The target was a DUF2019 domain-containing protein from Pseudomonadota, possibly a single domain of it: MKFNNVAQAIQYFEKYSDIHGKATLEGNYKLANSSYKKIVSAKNYLLSMDEIDSLEVLLHSKSNSVINWAASYLLFSKNFSEISQEKLAEIANTSDIFGLAAETILSEWKLGNLSLEN

The starting binder was a nanobody, numbered sequentially along its chain: EVQLVESGGGVVQPGGSLRLSCAASGFTIRTSTMAWYRQAAGIERELIASIRREEPPRYVDSVKGRFTISRDNSENTMYLQMNSLRAEDTGLYYCARLDVNRILLLYWGQGTLVTVSS

All structures and binding outcomes here were computed predictions, and none came from an assay.

Mutant 1 combined N101Y and I103M in the binder's CDR3. N101 had only grazed target N113 and N118, while I103 had packed against target W69, S72 and I105. Computed binding stayed about level, so the starting design remained the parent, the design on which further edits were made. The tyrosine was as loosely engaged as the asparagine, and the methionine kept target W69 and I105 but lost S72. Nearby, binder R52 traded its salt bridge with target E103 for one with E108. The gains and losses may have cancelled.

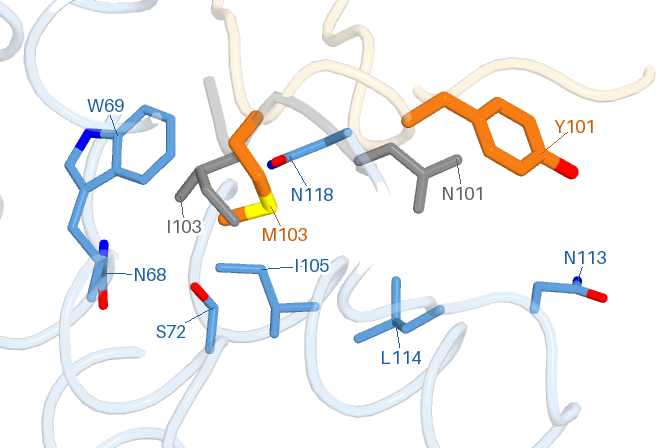
Edits I103M and N101Y, with old side chains in gray, new ones in orange, and target residues including W69, S72, I105 and N118 in blue. In every panel, a dashed line is a polar contact in that particular model; the text follows the consensus of the predictions, so the two can differ.

Mutant 2 carried V100R, L104Q and L105I, all in CDR3. V100 had rested on target T104 and E108, L104 had lain against target H20 and A101, and L105 had had no steady partner. Computed binding went down sharply, and the parent was kept. The mutant could not be placed reliably on the target, so its contacts were unknown. A long, charged arginine may have been too large for the valine's space, even with the acidic target E108 close by.

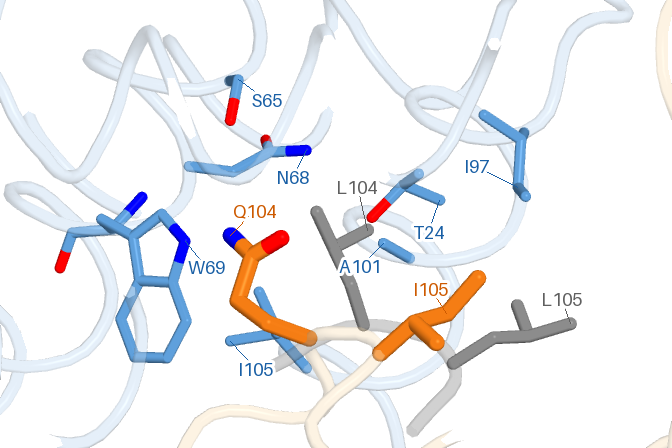
Edits L104Q and L105I, with target residues including T24, W69, I97 and A101.

Mutant 3 had just L104Q and L105I, replacing the leucine beside target H20 and A101 and its unengaged neighbor. The pair was predicted to diminish binding and was set aside. Again no dependable bound structure emerged. The loss was smaller than in mutant 2, which suggested that V100R had done harm of its own and that the remaining pair was also a poor match for this parent's loop.

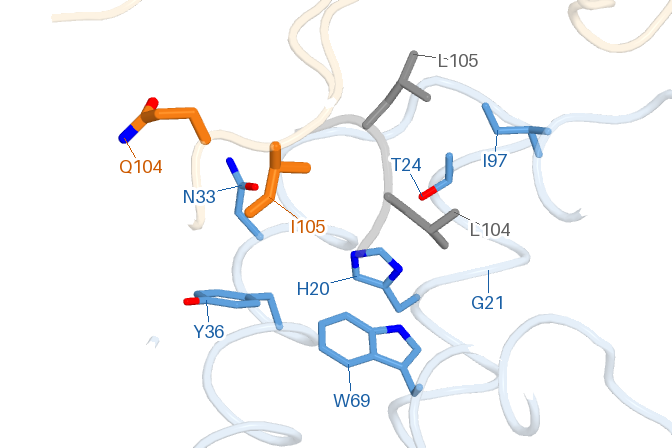
Edits L104Q and L105I overlaid on the parent's pose, with target residues including H20, T24, N33 and I97.

Mutant 4 changed CDR2 with R53E and R58L. R53 had formed a salt bridge with target E108 and touched L111, and R58 had packed and paired with target E103. The modelled interface deteriorated badly, and neither edit was kept. The binding geometry was uncertain, but charge offered a likely explanation: the edits removed positive partners of target glutamates and put a negative side chain where E108 could repel it.

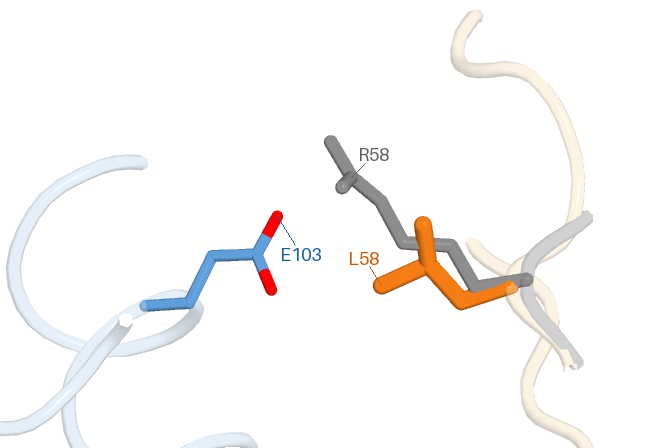
Edit R58L overlaid on the parent's pose, beside target E103.

Mutant 5 paired S50V in CDR2 with L98H in CDR3. Both original residues had touched target L100, and binder L98 had also reached target A101. The combination was computed to be unfavorable and was dropped. No trustworthy placement was found. A polar histidine may have suited this nonpolar patch poorly, or the branched valine may have crowded the serine's space.

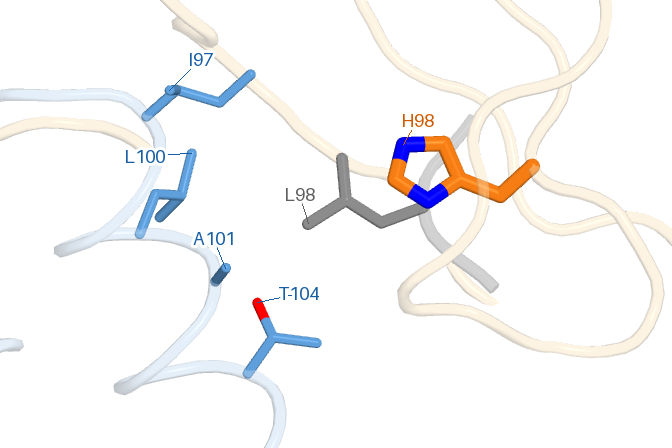
Edit L98H, with target I97, L100, A101 and T104.

Mutant 6 introduced L98F and I103Q in CDR3. L98 had sat on target L100 and A101, and I103 on target W69, S72 and I105. Computed binding went up greatly, and this mutant became the parent. F98 spread across target I97, A101 and T104. Q103 still lay against target W69 and I105 and now hydrogen-bonded to S72, while binder R102 gained a backbone hydrogen bond with target H20. The broad ring probably covered the helix surface better, and the amide offered the serine a polar partner, but the two contributions could not be separated.

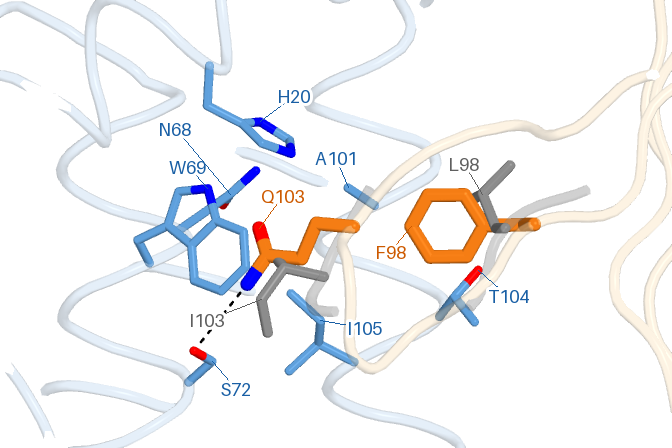
Edits I103Q and L98F, with target residues including W69, S72, A101, T104 and I105.

Mutant 7 carried R52L in CDR2 and N101Q in CDR3. R52 had lain along target E103, T104 and S107, with a salt bridge to E103 and a hydrogen bond to S107. N101 had brushed target Y36 and W69. The modelled interface improved, and both edits passed into the parent. L52 packed against target E103, and Q101 both touched and hydrogen-bonded to target Y36. Glutamine's extra reach may have helped, and the lost salt bridge may have been affordable because binder R58 still paired with the same glutamate.

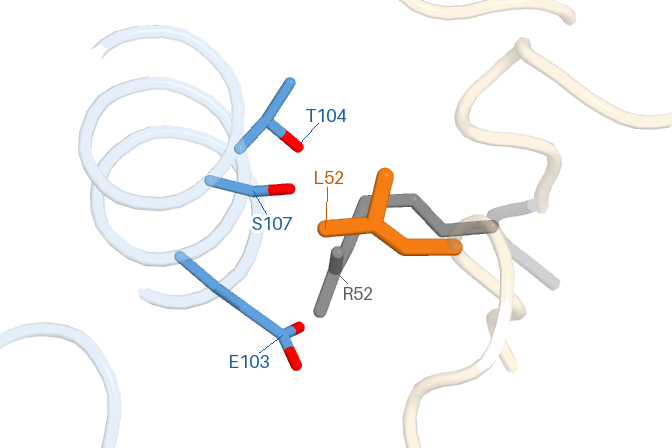
Edit R52L, with target E103, T104 and S107.

Mutant 8 joined R53Q in CDR2 to L104I in CDR3. R53 had paired with target E108 and leaned on L111, while L104, in this parent, had touched target Y29 and A32. Predicted binding was essentially unchanged, and the parent stayed. Q53 lost the salt bridge and only skimmed target L111, but binder E54 came to rest on that leucine, and I104 met target H20. These contacts may have compensated, or the bridge may have been worth little by itself.

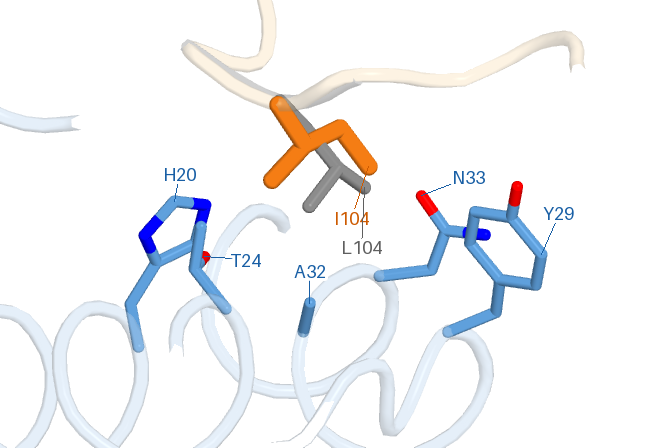
Edit L104I, with target H20, T24, Y29, A32 and N33.

Mutant 9 had T33V in CDR1 and R58K in CDR2. T33 had touched target L100 and T104 and hydrogen-bonded to the latter. R58 had bridged to target E103 and bonded to the backbone of A92 and T94. Computed binding went down, and the mutant was discarded. Valine, similar to threonine in shape but without its hydroxyl, lost the hydrogen bond and most of the packing. K58 kept target E103 and A92 but not T94. The missing hydroxyl was a plausible cause, though it was not tested alone.

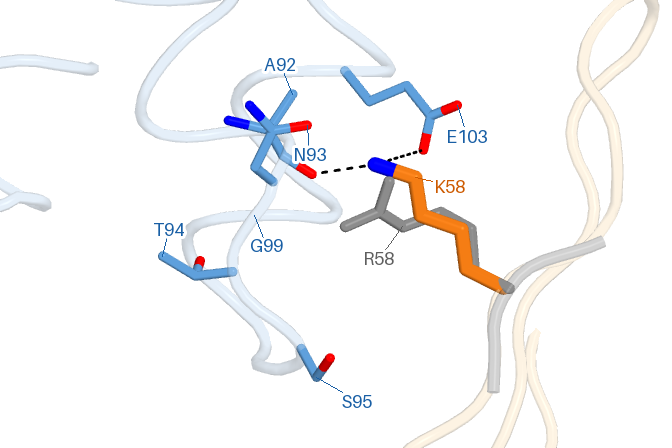
Edit R58K, with target residues including A92, T94 and E103.

Mutant 10 combined R53S, F98L and Q101R across CDR2 and CDR3. R53 had engaged target E108 and L111, F98 had covered target I97, A101 and T104, and Q101 had bonded to target Y36. The set was computed to be strongly unfavorable and was not retained. S53 made no lasting contact, L98 reached only target L100 and T104, and R101 hardly met target Y36 and N118. Binder V100 and Q103 also lost some packing, so the damage was probably spread over several sites.

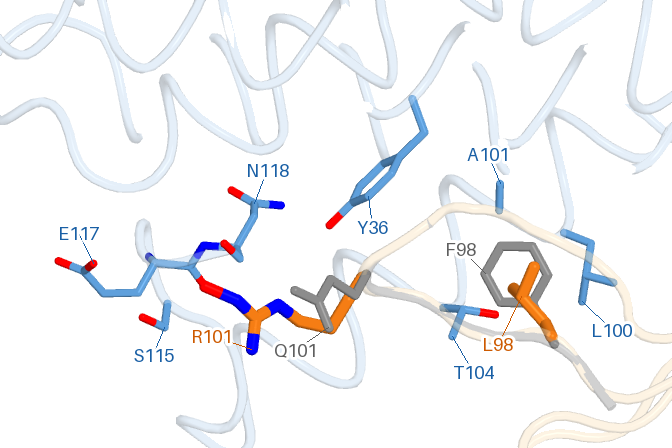
Edits F98L and Q101R, with target residues including Y36, L100, A101, T104 and N118.

Mutant 11 placed S50V and R58Y in CDR2. S50 had touched target L100, and R58 had held target E103 and the backbone of A92 and T94. The edits were predicted to diminish binding greatly, leaving the parent in place. V50 still met target L100, but Y58 merely rested on target S95, without the arginine's polar bonds. Binder T33 also lost its hydrogen bond to target T104. As in mutant 4, removing the positive charge at 58 was a likely cost, although S50V had also been part of an earlier loss.

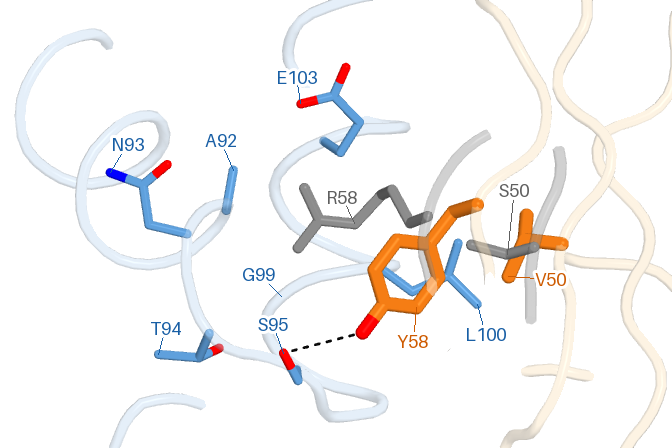
Edits R58Y and S50V, with target residues including A92, T94, S95, L100 and E103.

Mutant 12 brought together R58K, L104Q and L105I. R58 had bonded to target A92, T94 and E103, L104 had packed against target Y29 and A32, and L105 had by now settled on target I97. The combination was predicted to boost binding, and it became the parent. K58 preserved the salt bridge to target E103 and the bond to the A92 backbone, binder I105 stayed on target I97, and Q104 hydrogen-bonded to target H20 and N33. The same CDR3 pair had been unfavorable in mutant 3. The edits adopted since then may have shifted the loop so that the glutamine could find polar partners, though a role for R58K could not be excluded.

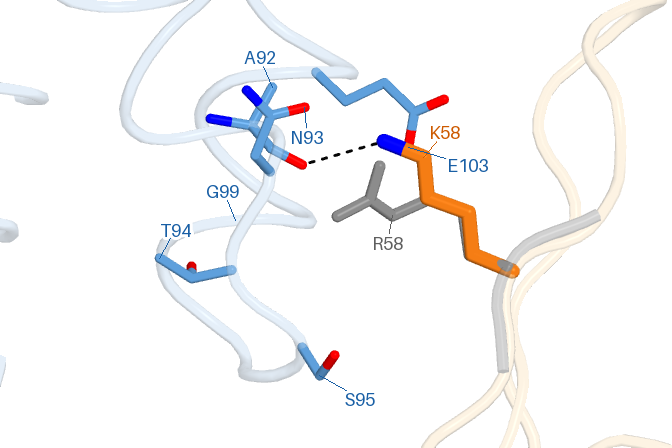
Edit R58K, with the target stretch from A92 to S95, plus G99 and E103.

Mutant 13 made the reversions K58R and F98L. K58 had engaged target A92 and E103, and F98 had spanned target I97, L100, A101 and T104. The modelled interface deteriorated markedly, and the parent was retained. R58 kept the salt bridge but lost the bond to target A92, and L98 no longer reached target I97. Since arginine had served at 58 in earlier parents, loss of the aromatic ring seemed the likelier cause.

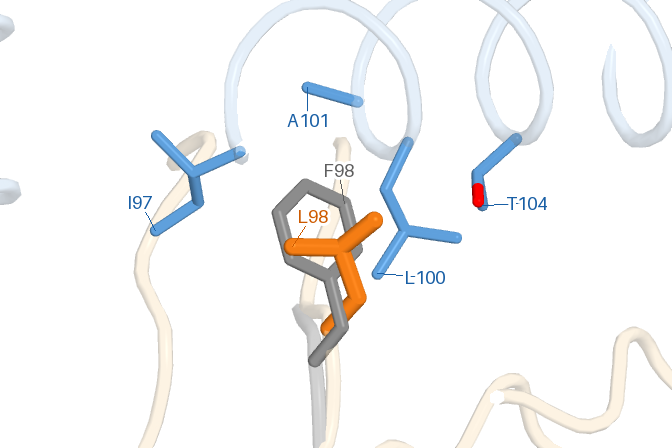
Edit F98L, with target I97, L100, A101 and T104.

Mutant 14 carried L52K in CDR2 with R102I and Q103L in CDR3. L52 had touched target E103 and S107. R102 had lain on target Y36 and made a backbone hydrogen bond with H20, and Q103 had bonded to target S72 beside W69 and I105. Computed binding went down steeply, and the edits were dropped. With no reliable model of the complex, the cause stayed open, although leucine could not have supplied the glutamine's side-chain hydrogen bond.

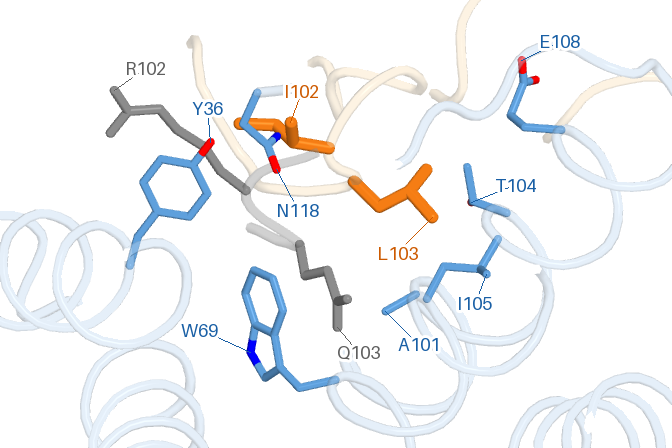
Edits Q103L and R102I overlaid on the parent's pose, with target residues including Y36, W69 and I105.

Mutant 15 altered CDR3 with Q103V and I105W. Q103 had contacted target W69, S72 and I105, and the binder's own I105 had rested on target I97. The pair was computed to be highly unfavorable and was not carried forward. V103 kept only target W69. W105 touched target T24, I97 and L100 and bonded to the I97 backbone, but binder F98 lost target I97 and binder K58 lost target A92. The valine was probably too short for its site, and the bulky tryptophan may have gained its contacts by displacing other residues.

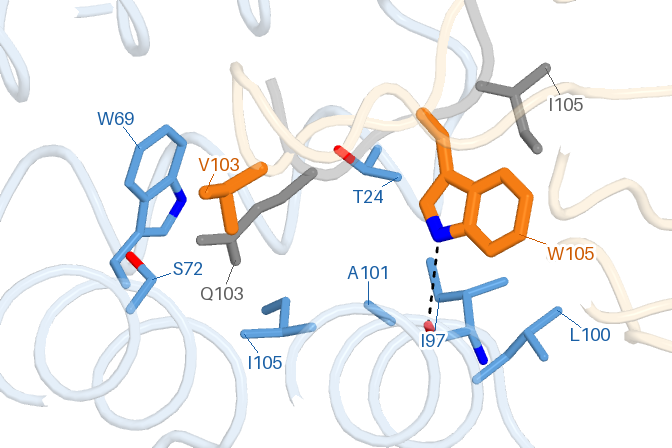
Edits Q103V and I105W, with target residues including T24, W69, S72, I97 and L100.

Mutant 16 paired R53S with F98L. R53 had bridged to target E108 and touched L111, and F98 had covered target I97, L100, A101 and T104. Computed binding went down by a wide margin, so the parent stood. The mutant's position on the target was too uncertain to yield contacts. Every mutant containing F98L had suffered a large predicted loss, whereas mutant 8 had tolerated losing R53. That pointed toward the ring without clearing the serine.

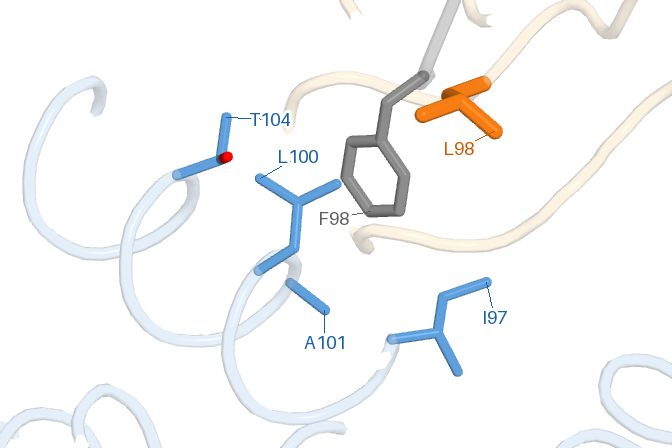
Edit F98L, facing target I97, L100, A101 and T104.

Mutant 17 had Q101K and L106G in CDR3. In this parent Q101 had only skimmed target Y36, W69 and N118, and L106 had grazed target N33. Computed binding held roughly steady, and the parent was kept. K101 made the same faint contacts, G106 had no stable partner, and binder F98 lost its packing against target L100. Both edited positions appeared to be peripheral.

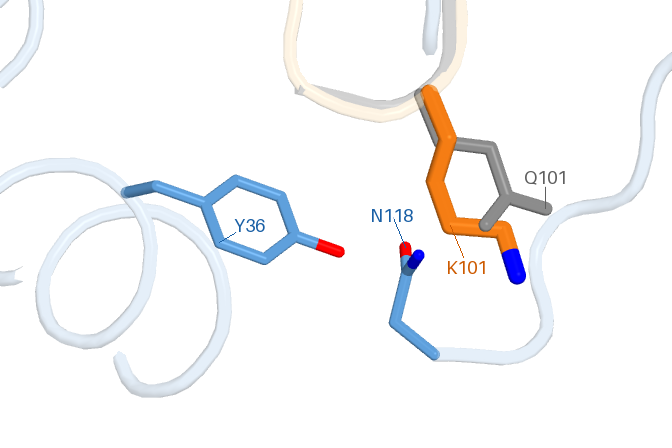
Edit Q101K, with target Y36 and N118.

The best design was mutant 12, which carried R52L, R58K, L98F, N101Q, I103Q, L104Q and L105I. Its predicted binding was far better than that of the starting design, and its interface was modelled with confidence.

Its sequence was: EVQLVESGGGVVQPGGSLRLSCAASGFTIRTSTMAWYRQAAGIERELIASILREEPPKYVDSVKGRFTISRDNSENTMYLQMNSLRAEDTGLYYCARFDVQRQQILYWGQGTLVTVSS

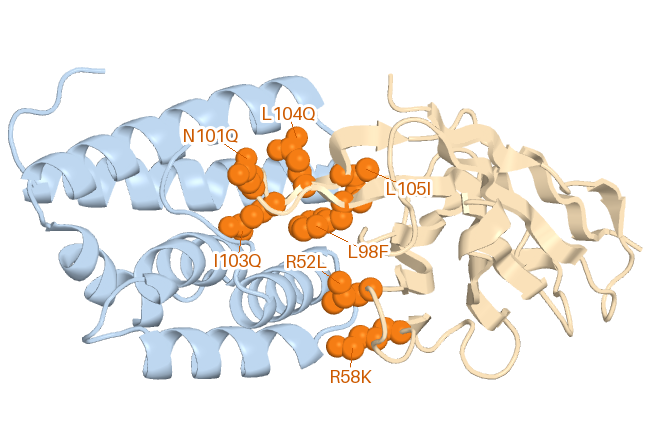
The whole final complex, with the target in pale blue, the binder in pale orange, and side chains that differ from the start as orange spheres.

Overall, the predictions favored a binder that covered the largely nonpolar helix face of target I97, L100, A101 and T104. Phenylalanine at binder position 98 lay at its center, supported by compact side chains: the binder's V100, I105 and S50, and T33 with its hydroxyl bonded to target T104. Beside this patch they favored glutamine at binder 103, which could pack against target W69 while bonding to S72. Binder R102 lay against target Y36, and glutamine at binder 104 reached target H20 and N33, though it was favored only alongside the other adopted edits.

On the acidic side, the predictions favored lysine or arginine at binder 58 opposite target E103. Binder R53 paired with target E108 but seemed more replaceable, leucine served at binder 52, and binder 101 and 106 appeared tolerant. The models disfavored mutants that shrank binder 98 or made it polar, removed the charge at 58 or the hydroxyl at 33, or introduced glutamate at 53, valine at 50, arginine at 100, valine or leucine at 103, or tryptophan at 105. Because the edits came in groups, these preferences were inferences from combinations, and they could depend on the surrounding loop.